The target was a PPIase cyclophilin-type domain-containing protein from Eubrachyura, possibly a single domain of it: MLVMDDLHQLSTQMKELVPACPPCLVFMDLAWPGSARRRVLIHLTHDTPRGQQFLLLCTGQQGPSYANTRLFKLVKEGRPGERVWGGDYEYNNGMGGAALLPDLDKGEYGKSTKAGGLWWWWGRGPARGAQFTITINDCPKGVERPVFGEVVEGLDSVEAAARHRPITEVTVVECGVVLWN

The starting design was a 72-residue minibinder: MIEIEFNVGGGFVRTLRYRDDGSGPIELSNNSDPPRWSRLKTPRARRAYLRHQRRVLRAIEAFLRRFRRRRR

Computed backbone of the complex, before any changes:
Amino acid sequence: MLVMDDLHQLSTQMKELVPACPPCLVFMDLAWPGSARRRVLIHLTHDTPRGQQFLLLCTGQQGPSYANTRLFKLVKEGRPGERVWGGDYEYNNGMGGAALLPDLDKGEYGKSTKAGGLWWWWGRGPARGAQFTITINDCPKGVERPVFGEVVEGLDSVEAAARHRPITEVTVVECGVVLWN
Amino acid sequence: MIEIEFNVGGGFVRTLRYRDDGSGPIELSNNSDPPRWSRLKTPRARRAYLRHQRRVLRAIEAFLRRFRRRRR
């Protein structure tokens, strides 16, 4: 049974337990018809606006959440730069996913050509700013992406999801944050 | 693996997962019902939703304090 003094103490300590910003570890569980759910573990590597936003959408603490969102696009299937898109918590079809944070294009983003990178297009404005890309095949030489995170476990799960047709049946059935190691 | 579900009504569900021997990570998951945020069209409705979320997070924090020492 909680009492008022315990609730005040709880609020203070909550800030110390849940990461406020990257670097941190988050996860998404992907599922589609005929599949058991499959874990994708993501390291949000630098304290960037998109990394901060991705964390907020995994926890849902500001309202919007990646839970129950779908992947909605597969690009360059089977070729260098193959990738999947997700994160439209508004319409679940790529037309929405408004940013939670301002100035998403400002920050010290990483640069990567490798499968597993999480990134999004510059200049997309706030209306679709919560969308993201996961690269599943290395980019062509000289093509670098402004990554805010990387898949550290379960890239094969994203690859399996990318083989499913239609890709829009692939759902993030659960997401969250790893609090301690 | 232990799972504890925090469900205070209104579709606000969070799950805490951890090993009962205290080893390994603690996960705080979000598996809420279909996106309720998109159904909240007014600032008042959104504020009410966020108040519920804070109540859930406070309950989770109280629970997590019991395990803080066991992880060292």
């Amino acid at each position: 049974m909680l009492v008022m003094d315990d609730l005040h103490q709880l609020s203070t300590q909550m800030k110390e337990l849940v990461p406020a910003c990257p670097p941190c570890l988050v996860f998404m569980d992907l599922a589609w018809p005929g599949s058991a759910r499959r874990r994708v573990l993501i390291h949000l590597t630098h304290d960037t606006p998109r990394g901060q936003q991705f964390l907020l959408l995994c926890t849902g603490q500001q309202g919007p959440s990646y839970a129950n969102t779908r992947l909605f696009k597969l690009v360059k299937e089977g070729r260098p730069g193959e990738r999947v898109w997700g994160g439209d918590y508004e319409y679940n079809n790529g037309m929405g996913g408004a940013a939670l944070l301002p100035d998403l294009d400002k920050g010290e983003y990483g640069k990567s050509t490798k499968a597993g990178g999480l990134w999004w297009w510059w200049g997309r404005g706030p209306a679709r700013g919560a969308q993201f890309t996961i690269t599943i095949n290395d980019c062509p030489k000289g093509v670098e992406r402004p990554v805010f995170g990387e898949v550290v476990e379960g890239l094969d799960s994203v690859e399996a999801a990318a083989r499913h047709r239609p890709i829009t049946e692939v759902t993030v059935v659960e997401c969250g944050v790893v609090l301690w190691n | 693996m232990i799972e504890i579900e925090f469900n205070v009504g209104g579709g606000f569900v969070r799950t805490l997962r951890y090993r009962d021997d205290g080893s390994g990570p603690i996960e705080l998951s979000n598996n809420s019902d279909p996106p309720r945020w998109s159904r909240l069209k007014t600032p008042r409705a959104r504020r009410a939703y966020l108040r519920h979320q804070r109540r859930v997070l406070r309950a989770i924090e109280a629970f997590l304090r019991r395990f803080r020492r066991r992880r060292r």

The site centred on the target strand V173 to L179, with which the binder's third strand paired. Around it lay the target's F27 and R39, a stretch from T59 to N68, and helical residues M14 and L17. All structures and binding effects described here were computed, not measured. Each step was compared with the parent sequence, the best design up to that point.

## Step 1: positions 27 and 71

With E27→P and R71→A, computed binding went down sharply. Binder E27 had lain against target F27 and formed a salt bridge with target R39, while R71 only grazed N181. The variant could not be placed reliably. Proline removes the charge and fits strands badly, making it the likelier cause, though it was not tested alone.

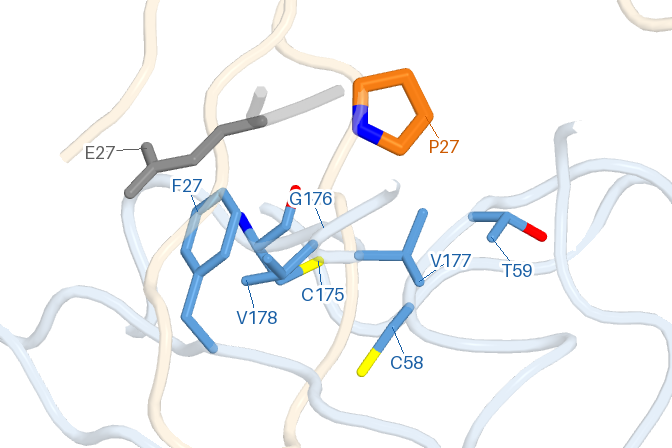
E27→P overlaid on the parent's pose near target F27 and C175 to V178, with the old side chain gray, the new one orange and target residues blue. Each close-up shows one of several predicted models, with close polar atoms joined by dashes; the text counts only contacts that most of the models share.

## Step 2: position 17

R17→L made a poorer predicted binder, with an uncertain pose. Binder R17 had formed a salt bridge with target E174, despite sitting near the target's positive R37 and R39. Leucine relieves that repulsion but cannot pair with an acid, suggesting that the bridge mattered more.

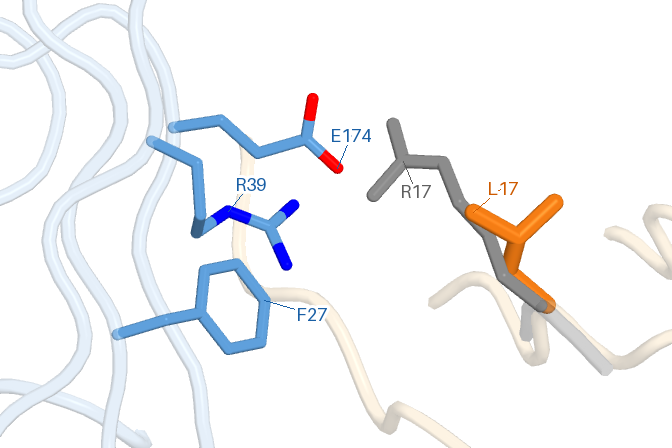
R17→L beside target F27, R39 and E174.

## Step 3: positions 49 and 71

Y49→T and R71→A left the prediction about level, and the parent sequence stayed. These helix residues had only brushed target G63 and N181, and neither replacement made lasting contact. The pose shifted and binder D33 lost its backbone hydrogen bond to N68, at no evident net cost.

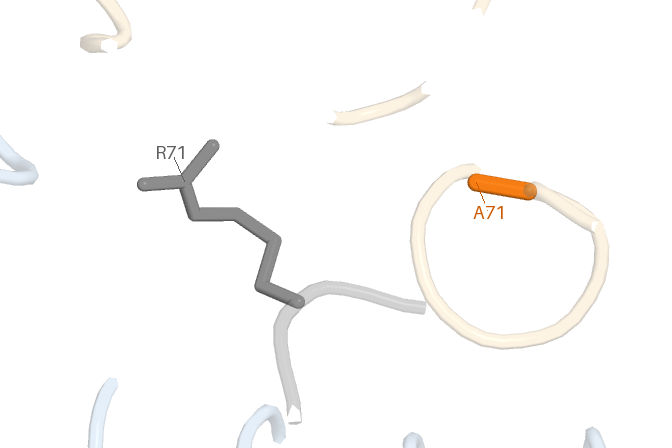
R71→A, with the old binder overlaid on the new pose and no target residue near enough to show.

## Step 4: positions 17 and 28

R17→E with L28→F underperformed badly in silico, and no dependable pose emerged. Glutamate put a negative charge where the binder had paired with target E174. Binder L28 had shared a backbone hydrogen bond with V177 and rested on L179, where a ring may be too bulky. Either mutation could have been responsible.

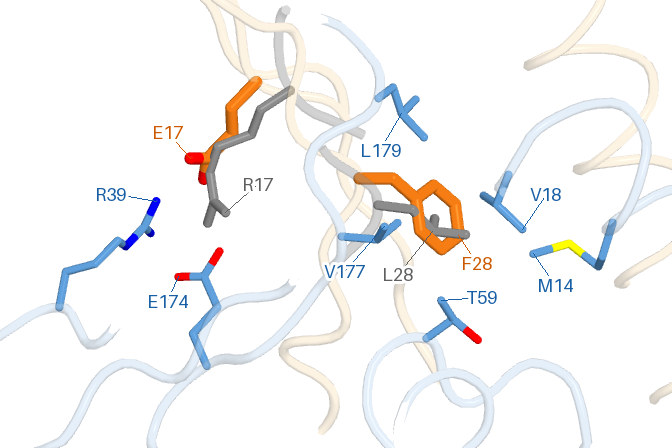
L28→F and R17→E near target R39, E174, V177 and L179.

## Step 5: positions 26 and 64

The variant carrying I26→Y and L64→V came out far behind in the prediction. Binder I26 had met target L179 through both backbone bonding and packing, and L64 had leaned on target L17. Enlarging one side chain and shortening the other may have spoiled this hydrophobic fit, but the new pose was too uncertain to tell.

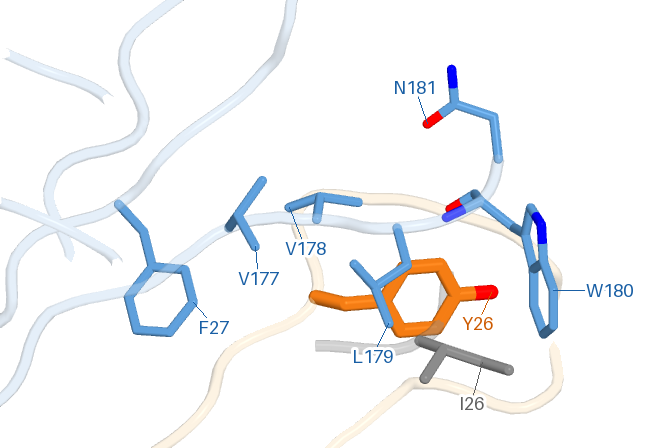
I26→Y overlaid on the parent's pose, near target F27 and V177 to N181.

## Step 6: positions 16 and 57

Computed binding went down with L16→F and L57→A, and the binder's placement became unclear. Binder L16 had been at the fringe of target L179, while L57 had packed against M14. Lost packing from alanine and crowding from phenylalanine were both plausible.

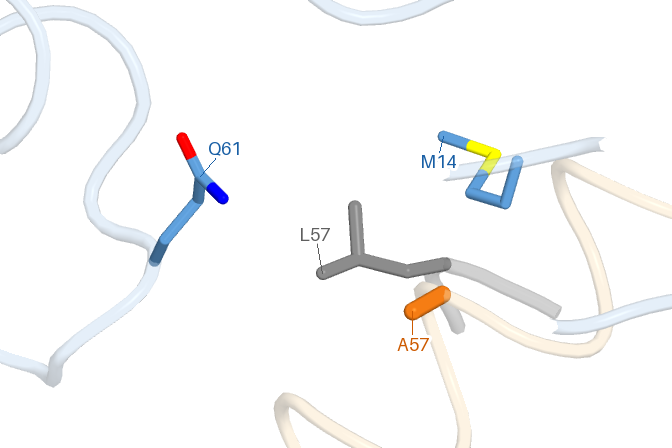
L57→A beside target M14 and Q61.

## Step 7: position 32

S32→A outperformed the parent sequence in silico and replaced it. Both residues hydrogen-bonded to target N68 through the backbone, so the serine hydroxyl appeared dispensable. Binder P25 lost its packing on V178, and the contacts did not explain the gain.

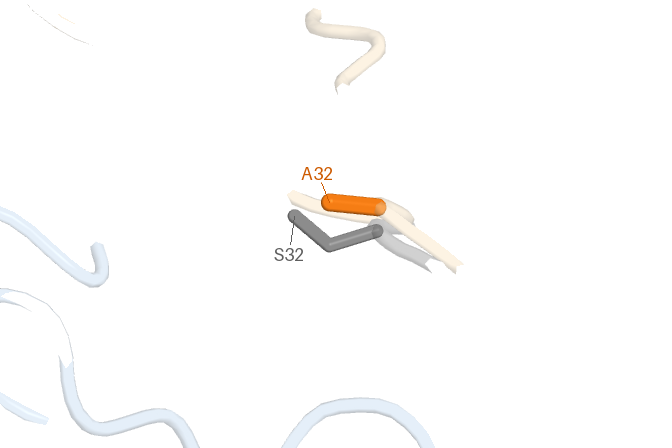
S32→A, with no target residue within drawing distance.

## Step 8: positions 25 and 53

P25→Q and Q53→S ranked far lower in the prediction, without a trustworthy pose. In this parent, binder P25 lay against target L17 and L179, and Q53 hydrogen-bonded to the backbone of G60. Flexible, polar glutamine may suit that leucine patch poorly, and serine has less reach, but the effects were not separated.

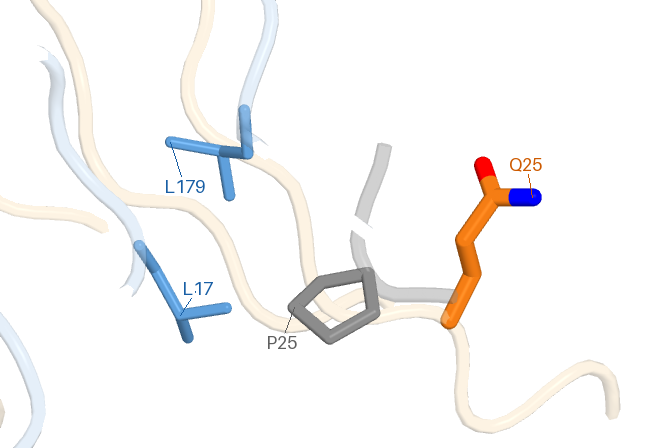
P25→Q overlaid on the parent's pose, beside target L17 and L179.

## Step 9: positions 24, 27, 29 and 30

Together, G24→I, E27→W, S29→M and N30→L gave a much poorer predicted binder with no settled pose. Binder G24 had only skimmed target N181, but E27 had paired with R39, S29 had hydrogen-bonded to E174, and N30 to S65 and the C175 backbone. The replacements removed polar groups and added bulk, which may have crowded the paired strands.

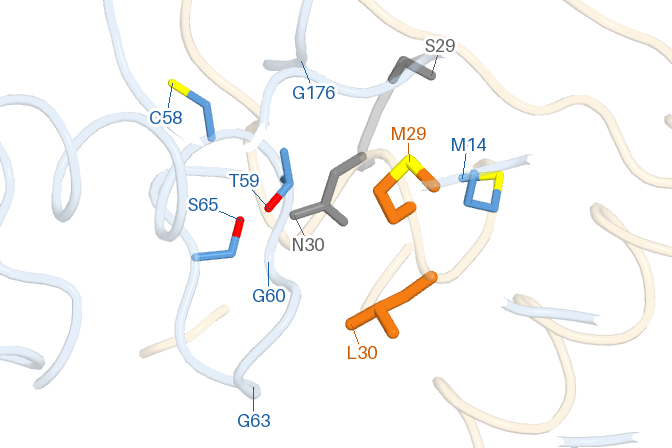
N30→L and S29→M overlaid on the parent's pose, near target C58 to G60, S65 and G176.

## Step 10: positions 14, 24, 29 and 53

Computed binding went up with R14→Y, G24→L, S29→G and Q53→N, and all were carried forward. Binder Y14 kept arginine's hydrogen bond to the target's T59 backbone, while L24 made no stable contact. G29 gave up serine's packing on F27 and bond to E174, and N53 lost the bond to G60. Elsewhere, binder P25 regained V178 and L57 packed against Q61. Glycine may have let the strands settle together, but no single mutation could be credited.

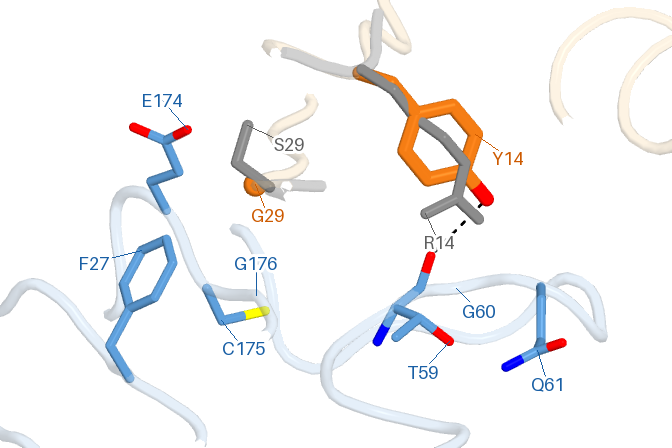
S29→G and R14→Y near target F27, T59 to Q61 and E174 to G176.

## Step 11: positions 30 and 39

N30→F with R39→S came out ahead in the prediction and became the parent sequence. Binder N30 had hydrogen-bonded to target C58, S65 and C175. Phenylalanine kept the backbone pairing with C175 and spread against T59, G60, S65 and A67, small residues that can leave room for a ring. Binder position 39 had no persistent contact before or after, so the ring was the likelier contributor, though not isolated. Binder P34 also gained a backbone bond to N68, while R68 lost a salt bridge with target E16.

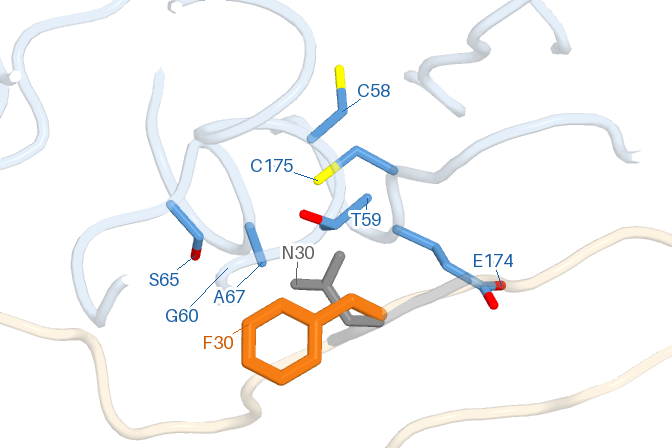
N30→F among target C58, T59, G60, S65, A67 and C175.

## Step 12: position 32

A32→P underperformed in silico. Proline kept the backbone bond to target N68 and added packing on A67, and binder Y49 and R65 gained contacts too. However, P34 lost its bond to N68 and L57 left Q61. The rigid ring may have distorted the adjoining loop.

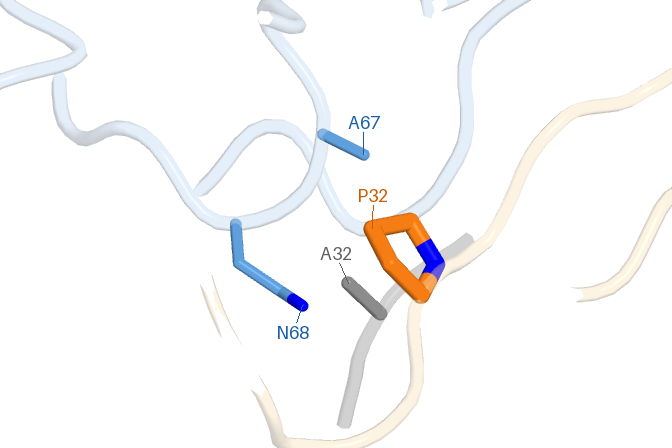
A32→P beside target A67 and N68.

## Step 13: positions 31 and 35

N31→A and P35→V produced a better predicted binder and were retained. Binder A31 packed against target E174 as asparagine had, and V35 preserved proline's backbone bond to N68. Binder R36 newly reached T69. A less constrained loop might account for this, although the mutations were only tested together.

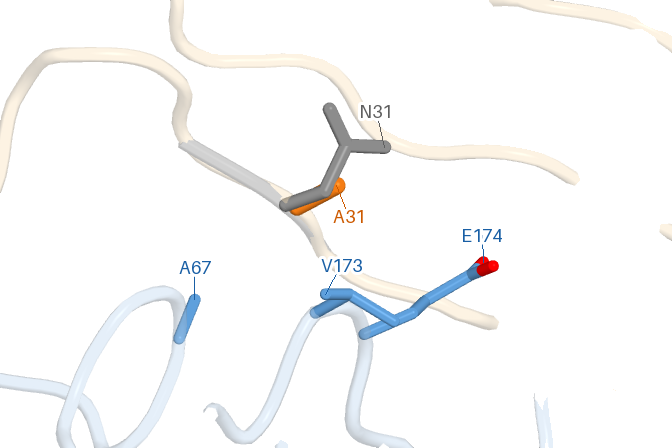
N31→A near target A67, V173 and E174.

## Step 14: positions 56 and 61

With V56→A and E61→A, computed binding fell steeply and no convincing pose remained. Binder E61 had packed against target L17, a contact alanine may be too short to make. V56 had no regular target contact, but could have supported the binder's own fold.

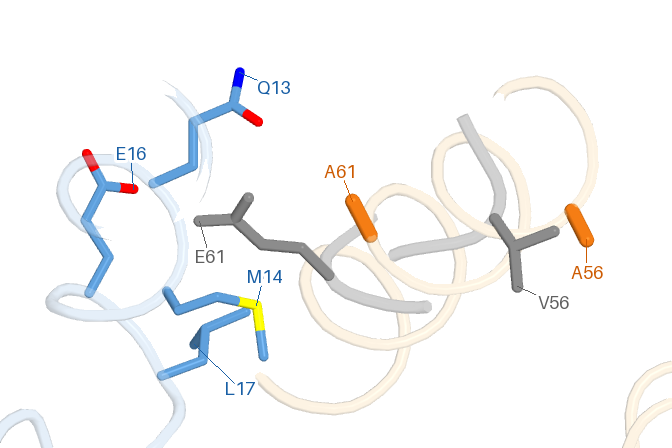
E61→A and V56→A overlaid on the parent's pose, near target Q13, M14, E16 and L17.

## Step 15: positions 60 and 71

I60→V and R71→A ranked about level in the prediction and were not kept. Binder position 60 stayed clear of the target, and alanine lost R71's glancing contact with W180. New packing of binder L24 on W180 and L50 on Q62 brought no apparent net benefit.

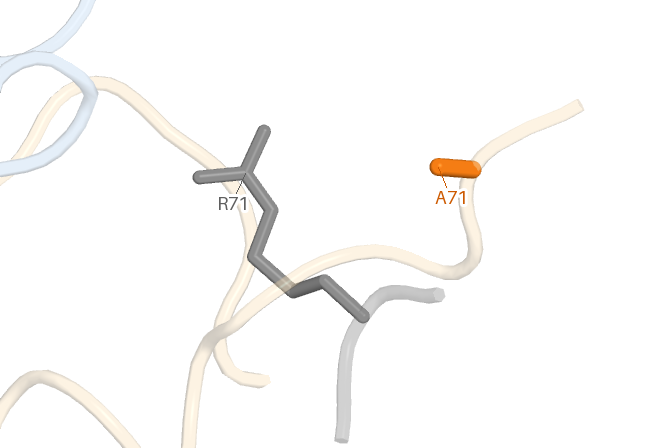
R71→A, with the old binder overlaid on the new pose and no target residue close enough to draw.

## The design and its target

The best design came from step 13 and ranked far higher than the start, with a confidently predicted interface: MIEIEFNVGGGFVYTLRYRDDGSLPIELGFAADPVRWSSLKTPRARRAYLRHNRRVLRAIEAFLRRFRRRRR

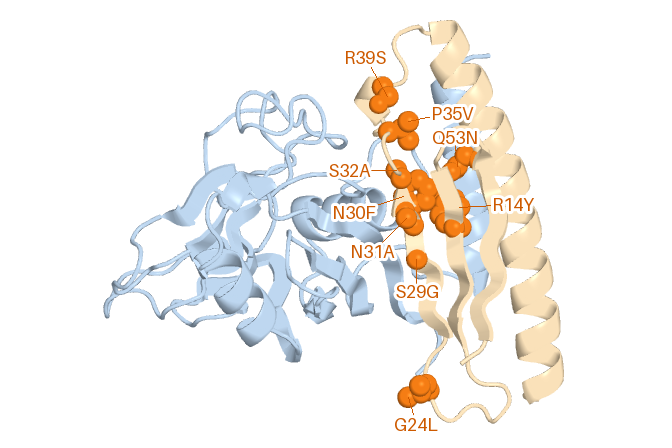
The final complex, with the target pale blue, the binder pale orange and side chains differing from the start as orange spheres.

The predictions favored a binder strand paired through positions 26, 28 and 30 with target L179, V177 and C175. The best design had aliphatic residues at 26 and 28, an aromatic ring at 30 against T59, G60, S65 and A67, and small residues at 29, 31 and 32. Its charges were complementary, with binder R17 facing E174 and binder E27 facing target R39.

On one flank, binder positions 32, 34 and 35 held N68 through their backbones, and Y14 bonded to T59. On the other, P25 packed against V178, while the long side chains of binder E61 and L64 covered target L17. Binder R71 appeared dispensable.

The predictions disfavored losing R17 or placing proline at 32. Less certainly, because these mutations came in combinations, they argued against proline at 27, glutamine at 25, added bulk at 26 to 29, and shortened side chains at 57, 61 and 64.